# Fitting a nanobody to a DUF2922 protein

A phenylalanine sits in a loop just past a helix in the target, a DUF2922 domain-containing protein from Clostridia. That loop, the helix, a nearby strand and the stretch joining strand to helix form the site for a nanobody binder. Every structure and binding effect described here is inferred by computation rather than observed.

Target sequence: MRKIAARLQLTFRTAGGSRRTISIEDPKTNLTDVEVQAAMDTIIAKNIFGTSDGDLVGVVSAQIVTTEVQEFNVM

Starting nanobody: QLQLVESGGGLVQAGGSLRLSCTASGSAASMGWFRQGPGKEREFVASIVVKNGKKYYVDSVKGRFTISRDNAKNTLYLQMNSLKSEDTAVYYCAALSVEGSHLLYHWGKGTRVTVSS

Computed backbone of the complex, before any changes:
């Protein structure tokens, strides 16, 4: 059986100058650049993903990662 | 459960104006508008981050549509000016929440906008 999964990886800058990537599972289809930018700025404003290097303060990058898994029936 | 109630849709001539409203029963991190035209997928139109008021628009509506929010009434607005036939769609109010590793959208039932030529 073949399964395909997508994750949206959002990379942010922290107040301490490092980078943090948050993986969003099961992203909706048909995401546009502006929708993704708006979502990242919402995450920053919500301020719930604080790190040991400070809060998320900026946007670095975003990408979709697609994984295909084929399972074999064994045993 | 967050409830979203839209109003303000209708029939309008090309070049005309219409204002959509959406009242929310609770708080959200951001709110916005999506639309679905005939035979098309639902697409992003505009959004506003509640905490800081930053606004976003799809390119096709920039300069014509204005999103705004009345914090006291917990009501979202979309002012639509210079309407074109391609703006014809069902418009959905949306609220975004973030839970763990998921972006969760809450949707209204939609309000229909028809732009006649």
């Amino acid at each position: 059986m073949r399964k395909i999964a997508a994750r949206l990886q959002l990379t942010f800058r922290t107040a301490g100058g490092s980078r943090r990537t948050i993986s969003i599972e099961d992203p909706k289809t048909n995401l546009t650049d502006v929708e993704v930018q708006a979502a990242m700025d919402t995450i920053i404003a919500k301020n719930i993903f604080g790190t040991s290097d400070g809060d998320l303060v900026g946007v670095v990058s975003a990408q979709i990662v697609t994984t295909e898994v084929q399972e074999f029936n064994v045993m | 459960q967050l409830q979203l109630v839209e109003s303000g849709g209708g029939l309008v001539q090309a070049g005309g104006s219409l204002r959509l409203s959406c009242t929310a029963s609770g708080s959200a991190a951001s709110m916005g508008w999506f639309r679905q035209g005939p035979g098309k997928e639902r697409e992003f139109v505009a959004s506003i981050v509640v905490k800081n008021g930053k606004k976003y628009y799809v390119d096709s509506v920039k300069g014509r549509f204005t999103i705004s929010r009345d914090n006291a009434k917990n009501t979202l607005y979309l002012q639509m000016n210079s309407l074109k036939s391609e703006d014809t769609a069902v418009y959905y109010c949306a609220a975004l929440s973030v839970e763990g590793s998921h972006l969760l959208y809450h949707w209204g039932k939609g309000t229909r906008v028809t732009v006649s030529s």

Residues are numbered sequentially along each chain, without an antibody numbering scheme. All edits are to the binder, whose variable loops are called CDR1, CDR2 and CDR3. Each design is made from, and compared with, the best design so far.

## The helix face

Binder S30, in CDR1, hydrogen-bonds to target T42, while L96, in CDR3, rests on target A39. What happens with S30->G and L96->D?

Predicted binding is weaker, and no reliable pose emerges. Glycine removes a hydroxyl, and aspartate brings a charge to a nonpolar contact, so either edit could be responsible.

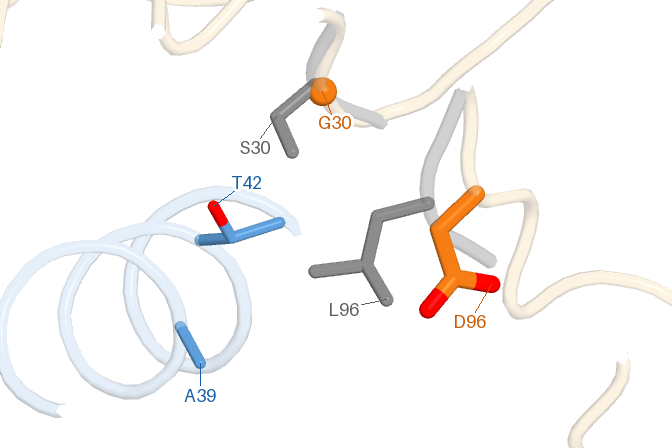
S30->G and L96->D laid onto the earlier pose near target A39 and T42, with old side chains gray, new ones orange and target residues blue. Dashes in these pictures mark polar contacts in a single prediction; only those that persist from model to model count as bonds in the text.

Binder V49, in CDR2, lies against target D41 and T42. How does V49->L, which adds one carbon, fare?

It underperforms in silico, and the binder's placement becomes uncertain. Leucine is nonpolar like valine but branches farther from the backbone, which suggests that shape matters against this part of the helix.

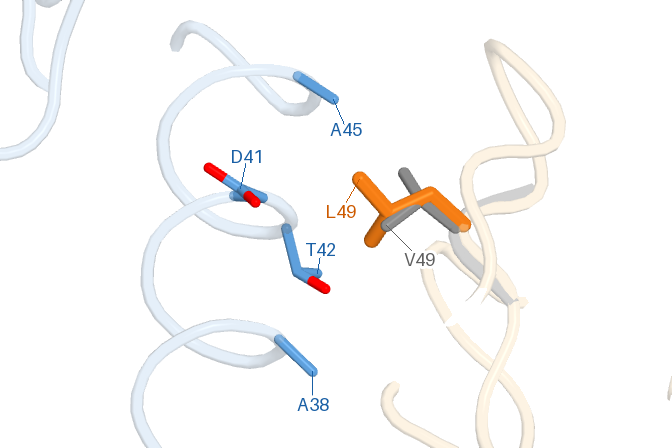
V49->L laid onto the earlier pose beside target A38, D41, T42 and A45.

What about V49->I at that same contact, together with G100->Y in CDR3, where the glycine only grazes target F49?

Predicted binding is far stronger, and both edits are carried forward. The pose shifts: I49 keeps the contacts with target D41 and T42, while Y100 just brushes target I48 and F49. Binder E41 and R42 gain hydrogen bonds to target T29 and N30, and binder L103 reaches target I43. Isoleucine adds bulk while branching close to the backbone as valine does, which may suit the helix, but neither edit can be credited alone.

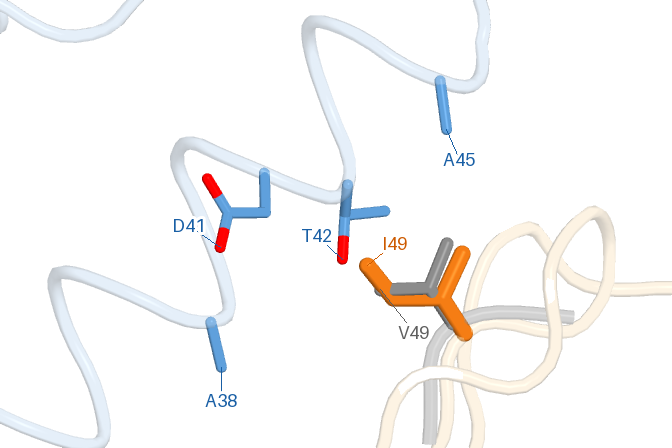
V49->I beside target A38, D41, T42 and A45.

## CDR3 and the nonpolar patch

Binder S97, in CDR3, has no lasting contact with the target. What does S97->E do?

The edit is predicted to stabilize the complex and is kept. E97 has no steady partner either, but binder Y100 settles on target F49, Y105 meets target K28, and the S101 backbone hydrogen-bonds to that of target E25. Contacts from binder E41 to target T29 and from L96 to target T42 fade. The effect seems indirect, perhaps through the shape of the loop.

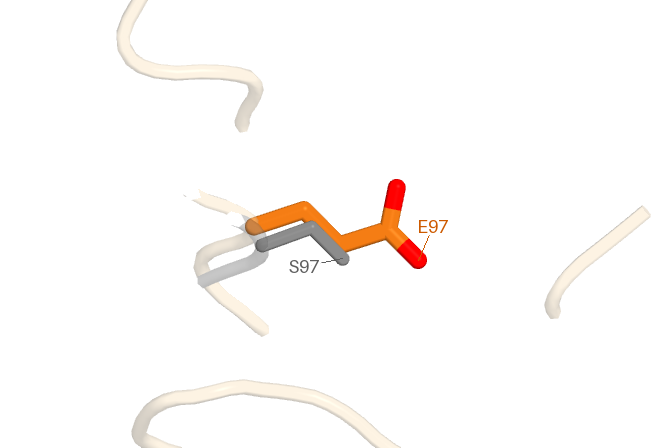
S97->E, with no target residue near enough to draw.

Binder Y100 now leans on target F49, and L103 on target I24. How does the patch respond to the larger side chains of Y100->W and L103->F?

This design underperforms in silico. F103 keeps target I24 and adds A39, but W100 finds no steady contact. Losing the ring contact with target F49 may outweigh anything the phenylalanine adds.

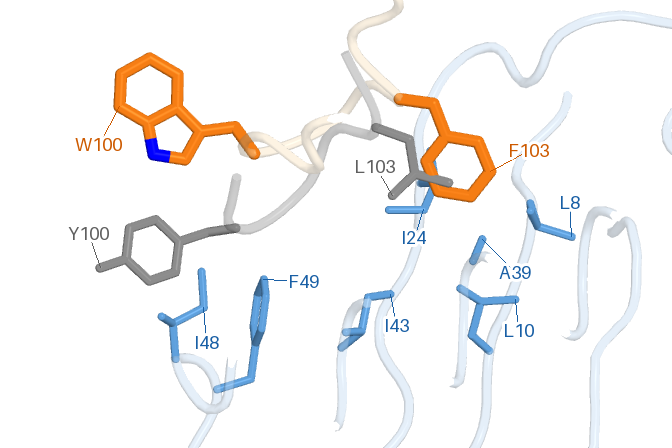
Y100->W and L103->F among target residues including I24, A39, I43 and F49.

## CDR2 and its flanks

Binder Y56, just after CDR2, covers target V34, A38 and D41 and hydrogen-bonds to D41. What if Y56->L accompanies Y100->W at the contact with target F49?

The pair is predicted to destabilize the complex. L56 touches target V34, Q37 and A38 but loses D41, and W100 only skims target I24 and F49. Gains elsewhere, such as binder A29 against target K46, apparently do not make up for what the tyrosines provide.

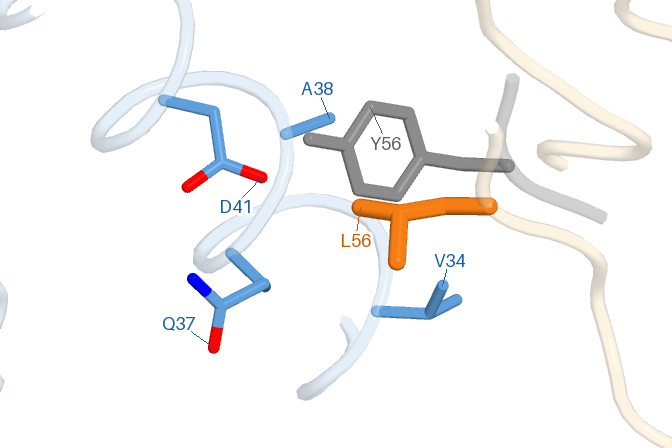
Y56->L beside target V34, Q37, A38 and D41.

Binder S47 lightly touches target A38, and K54 forms a salt bridge with target D41. What follows from S47->M and K54->N?

Predicted binding is about the same, and the edits are not kept. M47 rests more fully on target A38, while N54 loses the salt bridge. Added packing may offset the lost charge pair, or neither may matter much.

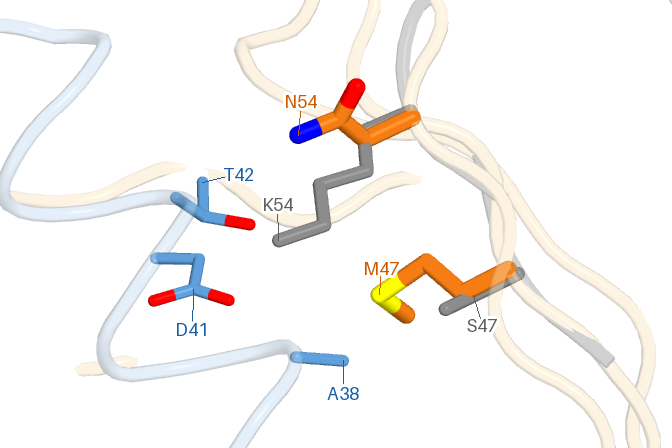
S47->M and K54->N near target A38, D41 and T42.

Binder I49 sits against target D41 and T42. How does an aromatic ring fare there, with I49->Y?

Predicted binding is far weaker, with no dependable pose. Tyrosine is probably too large for a space that, judging also by leucine, prefers a compact side chain branched near the backbone.

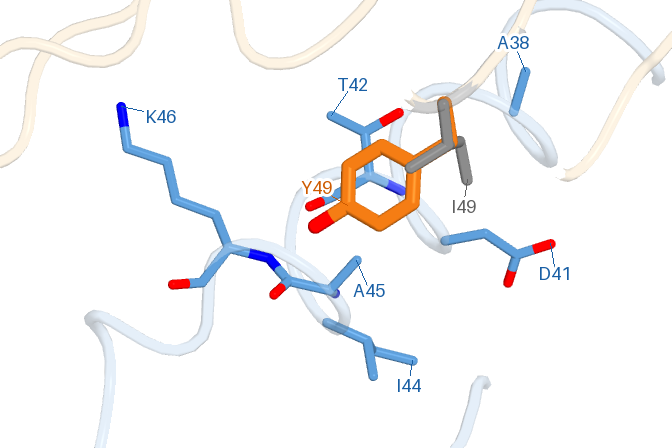
I49->Y laid onto the earlier pose among target residues including D41, T42 and A45.

Binder K51 hydrogen-bonds to the backbone of target A45, near the end of the helix. What is the effect of K51->G?

The design underperforms in silico. G51 makes no steady contact, and CDR3 contacts with target E25, K28 and A39 slip too. Lysine can donate a hydrogen bond to the free carbonyls at a helix end, so its removal may cost an anchor, while glycine may also loosen the loop.

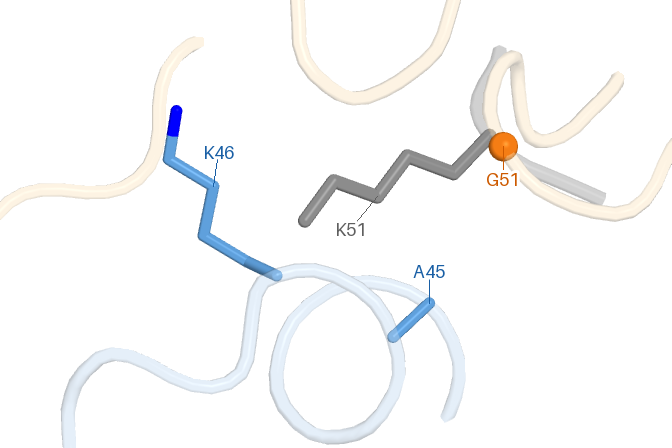
K51->G beside target A45 and K46.

## CDR3 and the strand edge

Binder Y100 touches target F49, while Y105 lies on target K28 and hydrogen-bonds to target E35. What comes of Y100->G with Y105->W?

Together they are predicted to destabilize the complex. G100 scarcely reaches target I48 and F49, W105 has no steady partner, and the backbone bond from binder S101 to target E25 disappears. Both positions lose contacts, so both may contribute.

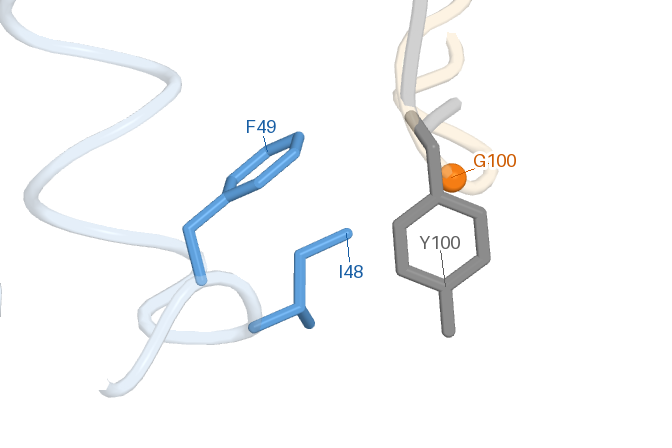
Y100->G near target I48 and F49.

Binder V98 nestles against target I43 and F49. Suppose V98->F is paired with Y105->F, at the contact with target K28 and E35: what then?

The design underperforms by a wide margin in silico and adopts a different pose. F98 has no steady contact, while F105 moves to target I24 and F49 and pairs its backbone with target S23. Crowding at binder position 98 or the missing hydroxyl at 105 could undo the earlier arrangement.

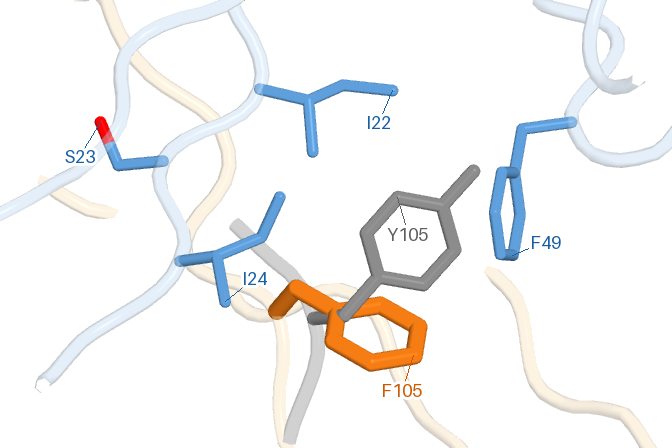
Y105->F near target I22, S23, I24 and F49, with the old binder laid onto the new pose.

And what of V98->E at that contact with target I43 and F49, plus S101->Q, where the serine's backbone bonds to target E25?

Predicted binding is much weaker, again in a different pose. E98 forms a salt bridge with target R20 and hydrogen-bonds to target S52, and the Q101 backbone pairs with target T21. The nonpolar patch probably disfavors a charge. Attractive new contacts do not by themselves make a better design.

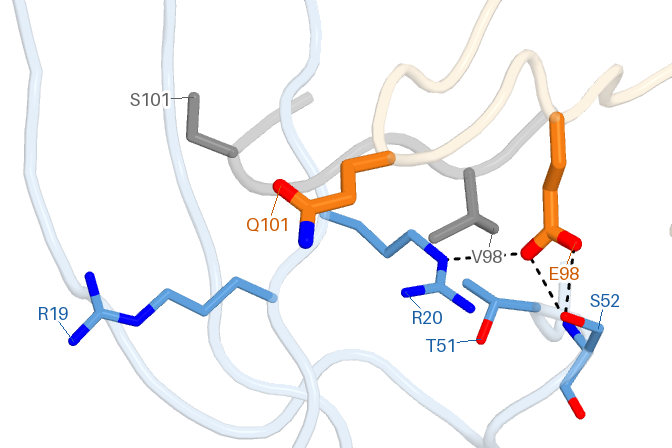
V98->E and S101->Q near target R19, R20, T51 and S52, with the old binder laid onto the new pose.

## The rim and centre of the site

Binder A29, in CDR1, hardly reaches target T42 and K46, and S101 meets target E25 through its backbone. How do A29->D and S101->R change things?

This design outperforms in silico and becomes the best design so far. D29 forms a salt bridge with target K46. R101 keeps the backbone bond to target E25 and adds packing and a salt bridge there, while binder V98 gains target T42 and K46. Complementary charge is the likely reason, though each edit's share is unknown.

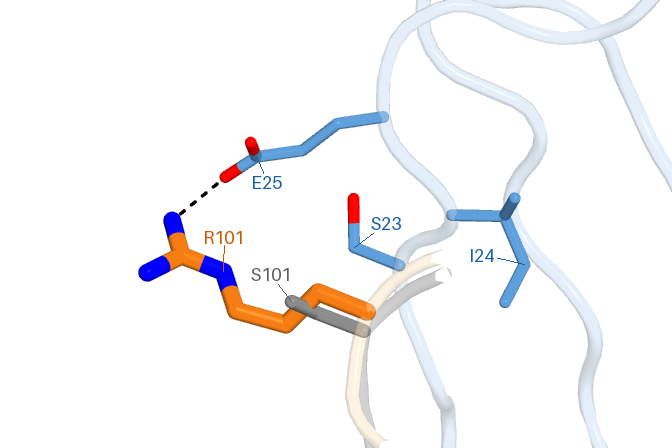
S101->R beside target S23, I24 and E25.

With binder D29 paired to target K46 and E99 just brushing target F49, what do D29->Q and E99->Y bring?

They are predicted to destabilize the complex greatly, leaving no trustworthy pose. Neutral glutamine cannot keep the salt bridge, and tyrosine might disturb CDR3, but these effects cannot be separated.

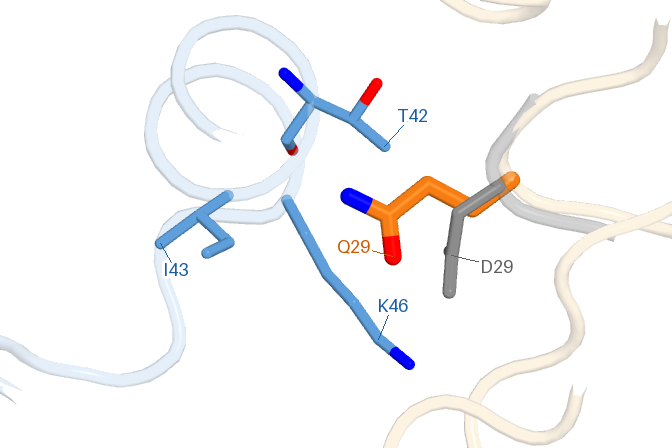
D29->Q laid onto the earlier pose near target T42, I43 and K46.

Binder Y56 and Y105 hydrogen-bond to target D41 and E35 respectively, besides packing on the surface. How do Y56->L and Y105->F compare?

Predicted binding is far weaker, and the pose is unresolved. Both replacements offer nonpolar surface but no hydroxyl, which suggests that bonding to at least one of these acidic residues matters.

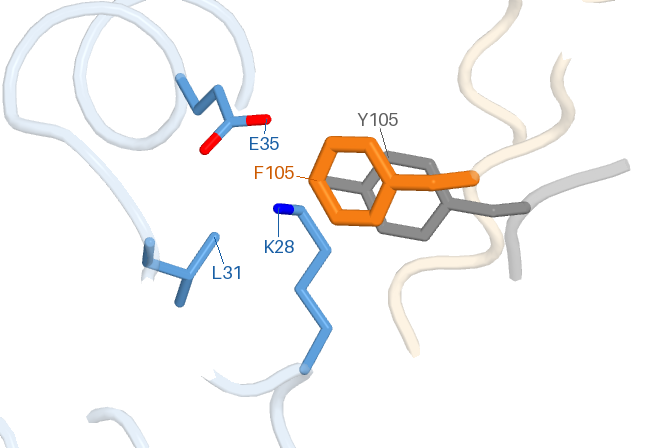
Y105->F near target K28, L31 and E35.

Binder I49 and Y56 together span target V34, A38, D41 and T42. What results from I49->N with Y56->V?

The design underperforms badly in silico. N49 only grazes the helix, and V56 retains just target A38. A polar residue at one position and a short one at the other probably leave the helix poorly covered.

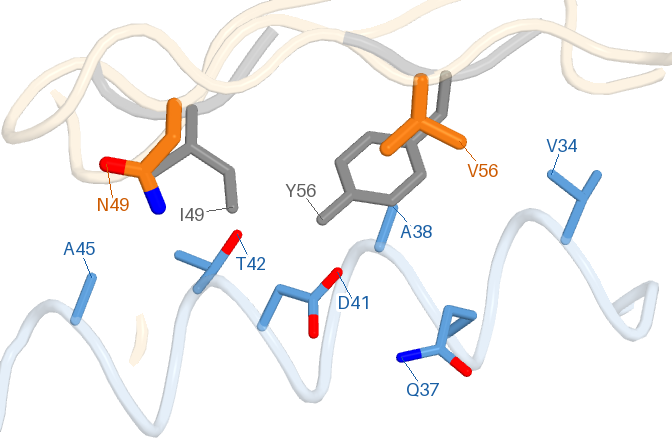
I49->N and Y56->V along target residues including V34, A38, D41 and T42.

Binder L103 rests on target I24, next in sequence to the acidic E25. What does L103->R do?

This edit is predicted to destabilize the complex severely, and no clear pose remains. Neighbouring side chains in a strand point opposite ways, so the arginine probably faces nonpolar surroundings, where burying a charge is costly.

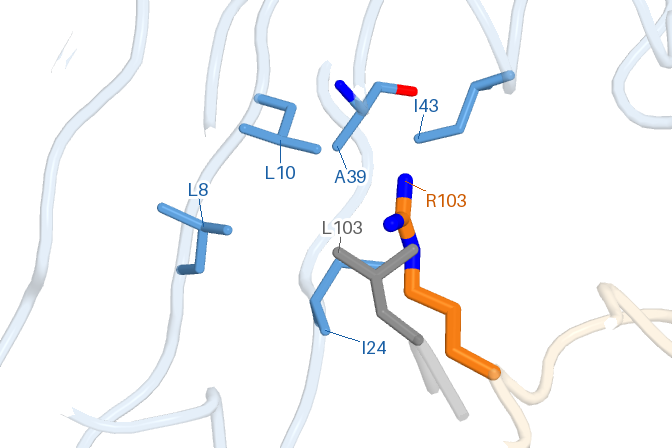
L103->R laid onto the earlier pose among target L8, L10, I24, A39 and I43.

Binder R101 holds target E25 through a backbone bond, packing and a salt bridge. Where does R101->K leave the design?

Predicted binding is essentially unchanged, and arginine stays. K101 makes the same contacts, although binder K51 loses its packing on target A45. A long, positive side chain of either kind seems to serve.

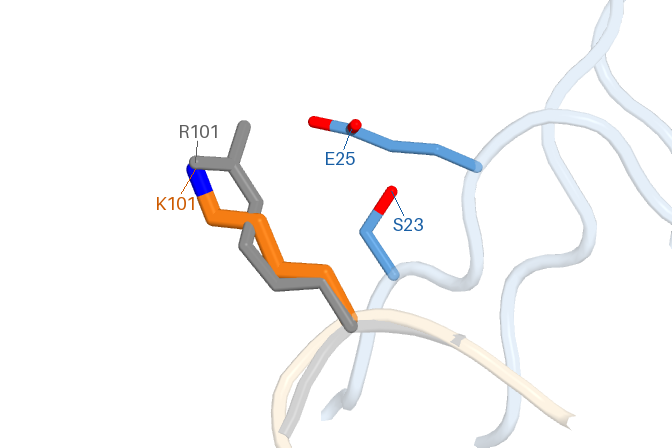
R101->K beside target S23 and E25.

## The whole interface

The best design overall carries A29->D, V49->I, S97->E, G100->Y and S101->R. Its predicted binding is far stronger than that of the starting nanobody, and its interface is modelled with confidence.

Final sequence: QLQLVESGGGLVQAGGSLRLSCTASGSADSMGWFRQGPGKEREFVASIIVKNGKKYYVDSVKGRFTISRDNAKNTLYLQMNSLKSEDTAVYYCAALEVEYRHLLYHWGKGTRVTVSS

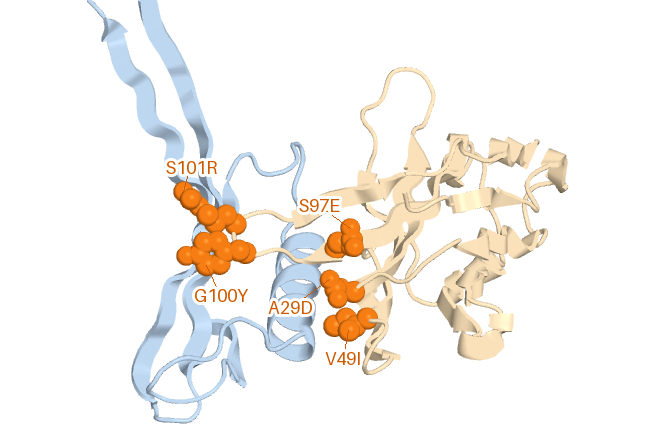
The final complex, with the target pale blue, the binder pale orange and side chains that differ from the start as orange spheres.

Along the target's helix, the predictions favor a compact nonpolar residue branched near the backbone at binder position 49, and a lysine at 51 to reach the backbone of target A45. They favor tyrosines at binder positions 56 and 105, which pack while hydrogen-bonding to target D41 and E35. On the patch formed by target I24, I43 and F49, they favor binder V98, Y100 and L103, with indirect help from E97. At the rim, they favor an acidic residue at binder position 29 facing target K46, and arginine or lysine at 101 facing target E25. Several of these preferences rest on paired edits and are less certain for that reason.

The predictions argue against leucine or tyrosine at binder position 49, glycine at 51, charges at 96, 98 or 103, larger rings on the nonpolar patch, and removing the hydroxyls that face the helix's acidic residues.